Biochemist: The target is a DUF4123 domain-containing protein from Vibrio.

Target sequence: MSIAQLAPEWNINSVSPVSTVSDQRIYALIEPLLWPDFQSVLADNESEALFDRTRFASVTNGPQLVHLGQELKKVEALQRHLESAPAGCLMMTPDHVGLHALAESLRSRVTVTYHQAATVLRFCEPRKLVMFLGALSTEQRQQFFPRLNRIDWYDKQWLSAQWPAGDAQRPLTNWVVEENQVQTMTMIANQWQGVSV

Starting minibinder: GALTKEEFEKVFEELKKKQAEKFEKSVKEFKEKGYEGTYNLFVSEAVMRFMKKEIEKVVPEENREEMSDLLQSYLYHLLVEYDKKQ

Structural biologist: Every structure and outcome here is a computed prediction, not a laboratory measurement.

Biochemist: What does E36D+Y76E+K84Q do to the binder?

Structural biologist: Binder Y76 hydrogen-bonds to target E31 and nestles among F51, F56, P63, V120 and R122. Binder K84 touches target L34, while E36 has no steady partner. Predicted affinity falls. The binder shifts, E76 forms a salt bridge with target R55, and Q84 meets target L33. Glutamate probably suits the largely hydrophobic pocket poorly, though the three edits are not separated.

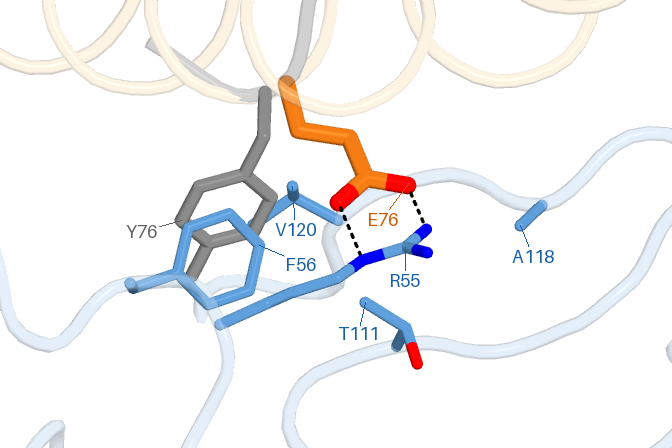
Y76E near target R55, F56 and V120, with the old binder laid onto the new pose, the old side chain gray, the new one orange and target residues blue. Only one of the repeated predictions is pictured each time, with dashes for its possible hydrogen bonds; the discussion ignores those that don't recur across predictions.

Biochemist: And Y35N+E36L+V80Y?

Structural biologist: Binder Y35 rests on target T186, and V80 on target L33 and R122. This variant is predicted to be harmful. N35 hydrogen-bonds to target N190, L36 grazes target K128, and Y80 bonds to the target's L33 backbone. However, binder Y76 loses packing against target E31 and P63, so the larger neighbor may unsettle it.

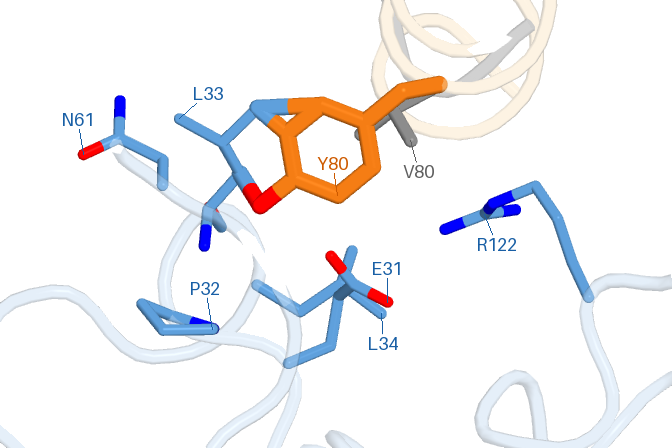
V80Y beside target E31, L33, L34 and R122.

Biochemist: What about G37N+L75I?

Structural biologist: Binder G37, in a loop, only brushes target K128, M131 and A189, and L75 has no stable contact. The pair is predicted to be harmless. N37 leans on target A189 while I75 stays uninvolved, suggesting that neither contributes much.

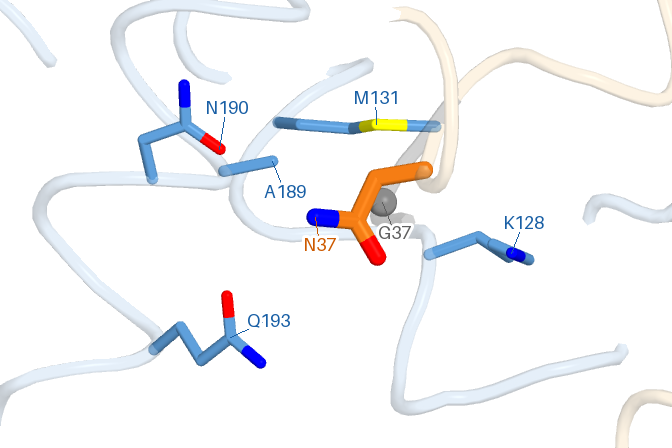
G37N near target K128, M131 and A189.

Biochemist: How does L41Q fare?

Structural biologist: L41, on the binder's second helix, lies against target M185. Computed binding hardly changes. Glutamine makes only glancing contact with target T119, V120, R122 and K128, so leucine's hydrophobic contact seems dispensable.

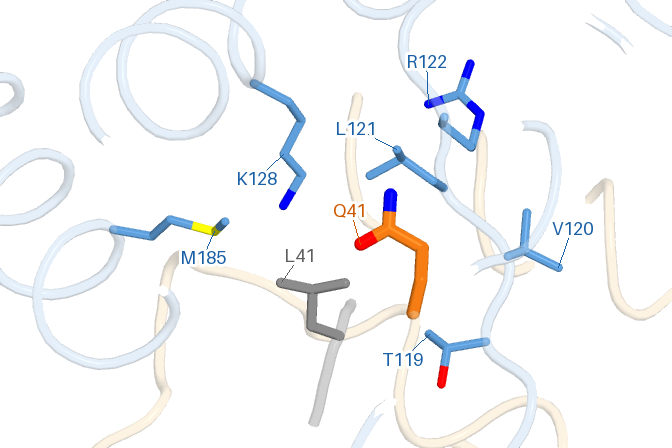
L41Q among target T119, V120, K128 and M185.

Biochemist: And G37V?

Structural biologist: This replaces the same lightly engaged glycine, and predicted affinity holds steady. Like asparagine, valine reaches target A189. That contact apparently adds little, whether the side chain is polar or hydrophobic.

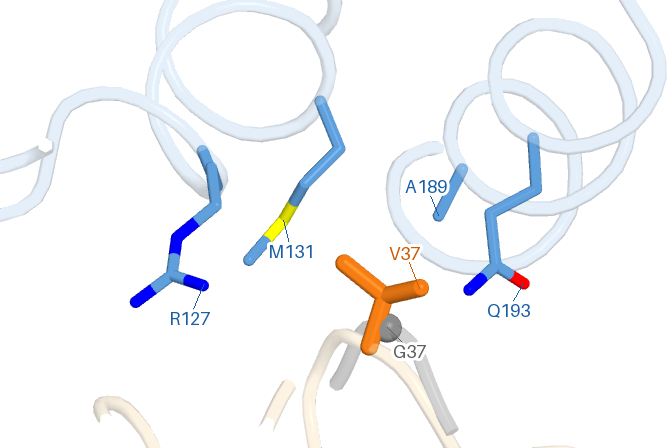
G37V near target M131 and A189.

Biochemist: What happens with F42R?

Structural biologist: F42, on the binder's second helix, sits against target Y114 and V182. Predicted affinity rises sharply, and this variant becomes the parent sequence. Arginine keeps the contact with target V182 and hydrogen-bonds to T186, while binder Y39 gains contact with target K128. A long hydrocarbon stem with a polar tip probably suits this partly polar target helix better than a phenyl ring does.

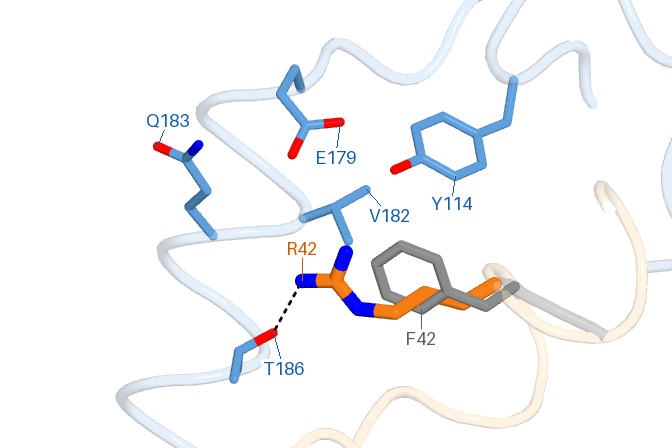
F42R with target Y114, E179, V182 and T186.

Biochemist: On that parent, what does S44M+V80E+D83A do?

Structural biologist: Binder S44 touches target T119, and V80 touches target L33, L34 and R122. Binder D83 forms salt bridges with target R122 and K128. Computed binding goes down steeply. The binder cannot be placed reliably, so there are no new contacts to interpret. Removing the salt bridges and putting a charge beside two leucines are both plausible causes.

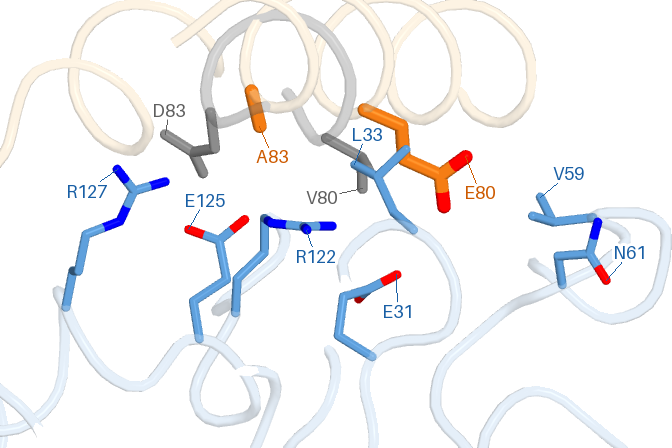
V80E+D83A with target L33, R122, E125 and R127.

Biochemist: And Q86E?

Structural biologist: Q86, the binder's terminal residue, just skims target R127. The edit is predicted to be harmless. Glutamate also only skims that arginine, probably too loosely for the opposite charges to matter.

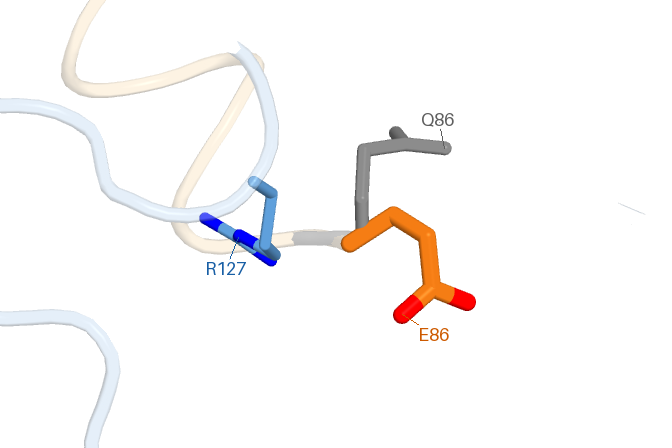
Q86E near target R127.

Biochemist: What comes of E45H+Y76V?

Structural biologist: Binder E45 lies against target Y114 and H115, and Y76 fills its pocket, bonded to target E31. The variant is predicted to be very harmful. H45 keeps both neighbors, while V76 touches target F51, F56 and V120 but cannot make the hydrogen bond. Both variants lacking this tyrosine do worse, which suggests that its ring and hydroxyl matter, although neither isolates it.

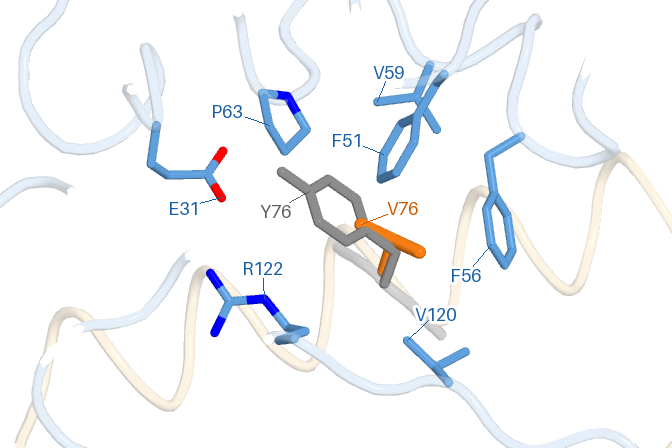
Y76V among target E31, F51, F56 and V120.

Biochemist: How about E36P+V80L?

Structural biologist: Binder E36 grazes target Q193, and V80 sits against target L33, L34 and R122. Predicted affinity falls. P36 stays peripheral, while L80 keeps valine's partners and adds target E31. The contacts do not explain the loss, though leucine might crowd the site or proline strain the loop.

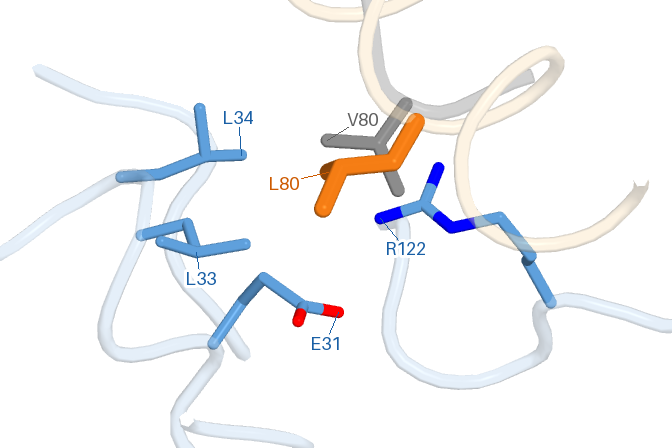
V80L beside target E31, L33, L34 and R122.

Biochemist: What does L41E do?

Structural biologist: Binder L41 still rests on target M185. Computed binding goes down, even though glutamate keeps that contact and forms a salt bridge with target K128. Binder Y39 loses its own contact with that lysine. Since glutamine is tolerated in the starting design, the likely cost is partly burying a charge rather than losing leucine.

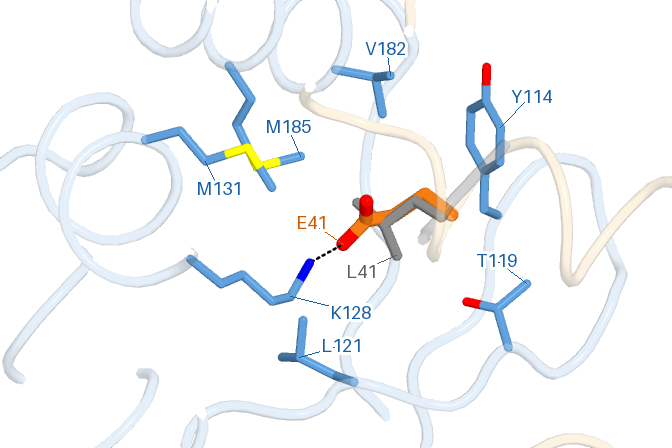
L41E near target K128, M131 and M185.

Biochemist: And V80W+D83E?

Structural biologist: Both lie on the binder's third helix, V80 against target L33, L34 and R122, and D83 paired with target R122 and K128. Predicted affinity falls a long way. W80 retains only target L33, and E83 keeps the bridge to target R122 but loses K128. The bulkier ring and longer acid may each fit poorly.

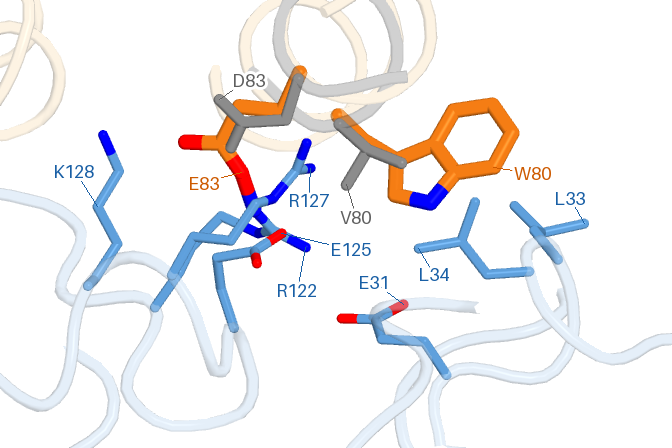
V80W+D83E with target L33, L34, R122 and K128.

Biochemist: What about E45S+Q72A?

Structural biologist: Binder E45 contacts target Y114 and H115. Binder Q72 lies against target R55 and F56 and hydrogen-bonds to the A118 backbone. The pair is predicted to be helpful and joins F42R in the parent sequence. S45 bonds to the target's Y114 backbone, and A72 still touches target F56. Binder S44 and R49 gain hydrogen bonds to the target's V120 backbone and H115 respectively, and binder M48 meets target A118. Smaller side chains may let the second helix settle against the target's strands, but neither edit can be credited alone.

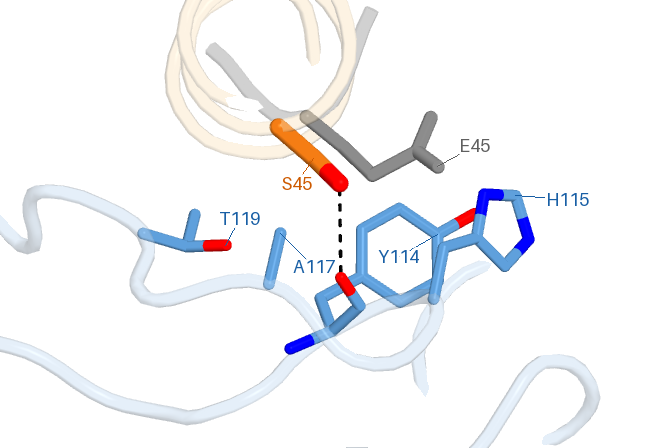
E45S beside target Y114, H115, A117 and T119.

Biochemist: How does Y35D+Y39I+H77L compare with that parent?

Structural biologist: Binder Y35 touches target T186, Y39 touches target K128, and H77 brushes target L33 and V59. Computed binding goes up, so all three edits enter the parent sequence. The new side chains explain little: D35 and L77 make only faint contact, and I39 has no steady partner. The benefit may be indirect, since binder T38 now reaches target V182, N40 meets target K128, and S73 bonds to the target's R55 backbone.

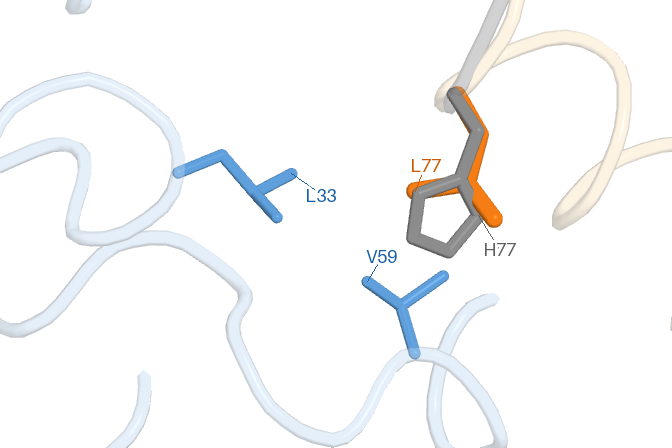
H77L near target L33 and V59.

Biochemist: And S44V+S73W+Q86Y?

Structural biologist: Binder S44 hydrogen-bonds to the target's V120 backbone, and S73 to target S58 and the R55 backbone. Binder Q86 skims target R127. This combination is predicted to be strongly harmful. V44 rests against target T119 and V120, W73 meets target V59, and Y86 stays marginal. The serines' hydrogen bonds are gone, and hydrophobic bulk is probably a poor substitute.

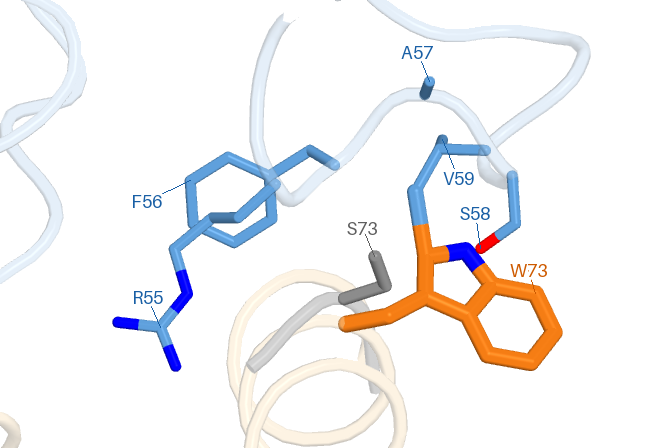
S73W with target R55, S58 and V59.

Biochemist: What happens with D69N?

Structural biologist: Binder D69 forms a salt bridge with target R55. Predicted affinity is essentially unchanged, and the parent sequence keeps aspartate. Asparagine hydrogen-bonds to the same arginine, so a neutral polar partner appears sufficient.

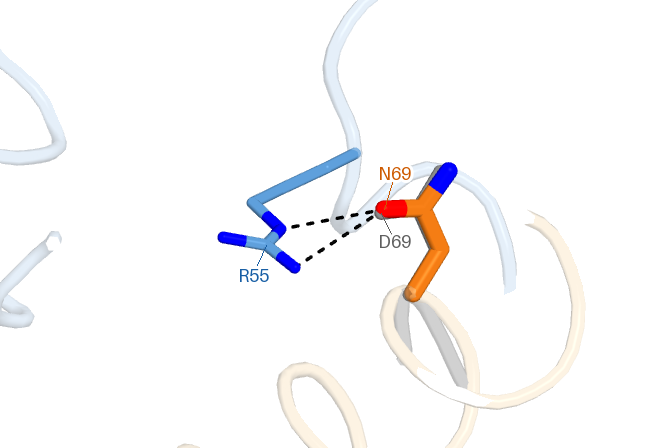
D69N beside target R55.

Biochemist: And L79D+V80W?

Structural biologist: Binder L79 lies against target V120, and V80 against target L33 and R122. Computed binding goes down. D79 forms a salt bridge with target R122 and W80 hydrogen-bonds to target E31, but binder Y76 loses packing against that glutamate, and K84 leaves target L34. The new polar bonds may not repay the disturbed packing.

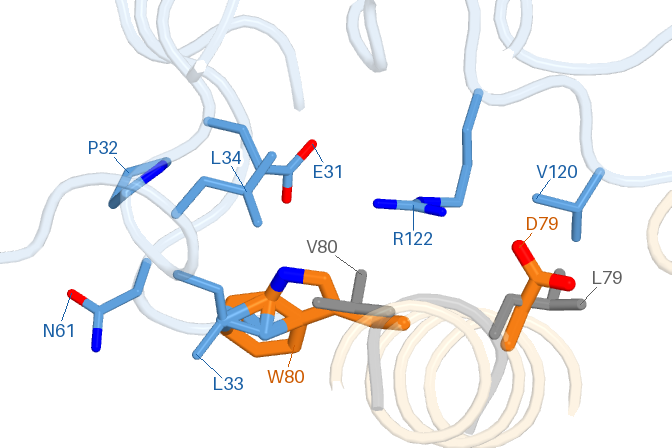
L79D+V80W among target E31, L33, V120 and R122.

Biochemist: Which variant ranks best overall?

Structural biologist: The one carrying Y35D+Y39I+F42R+E45S+Q72A+H77L, whose predicted affinity is far above that of the starting design.

Its sequence: GALTKEEFEKVFEELKKKQAEKFEKSVKEFKEKGDEGTINLRVSSAVMRFMKKEIEKVVPEENREEMSDLLASYLYLLLVEYDKKQ

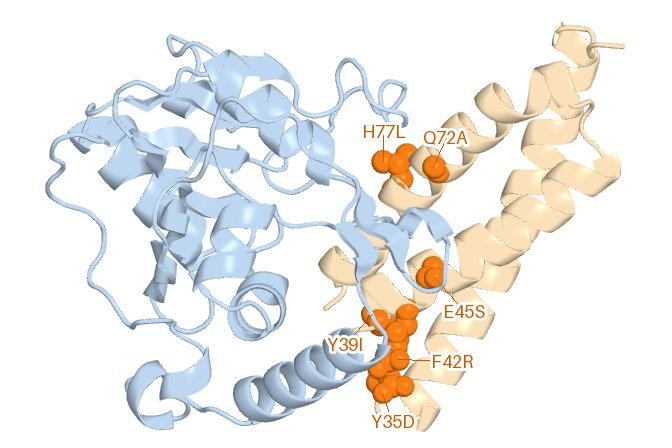
The whole final complex, with the target pale blue, the binder pale orange and side chains that differ from the start as orange spheres.

Biochemist: So what does this target want from a binder?

Structural biologist: On the binder's second helix, the predictions favor arginine at 42, the only edit that helps when made alone. In the final model it touches target V182, hydrogen-bonds to T186 and forms a salt bridge with E179. They also favor serines at binder positions 44 and 45, bonding to the backbone of the target's strands.

On the binder's third helix, they favor a small residue at 72, serine at 73, tyrosine at 76 in the hydrophobic pocket beside target E31, leucine at 79, compact valine at 80, and aspartate at 83 facing target R122 and K128. Apart from arginine 42, these preferences come from combined edits and are less certain. Binder position 37 is tolerant, 69 accepts asparagine, and 86 accepts glutamate.

The predictions argue against a negative charge at binder position 41, anything larger than valine at 80, replacing Y76, and bulky groups in place of S44 and S73. A new salt bridge or hydrogen bond does not by itself raise predicted affinity, particularly when existing contacts are lost along the way.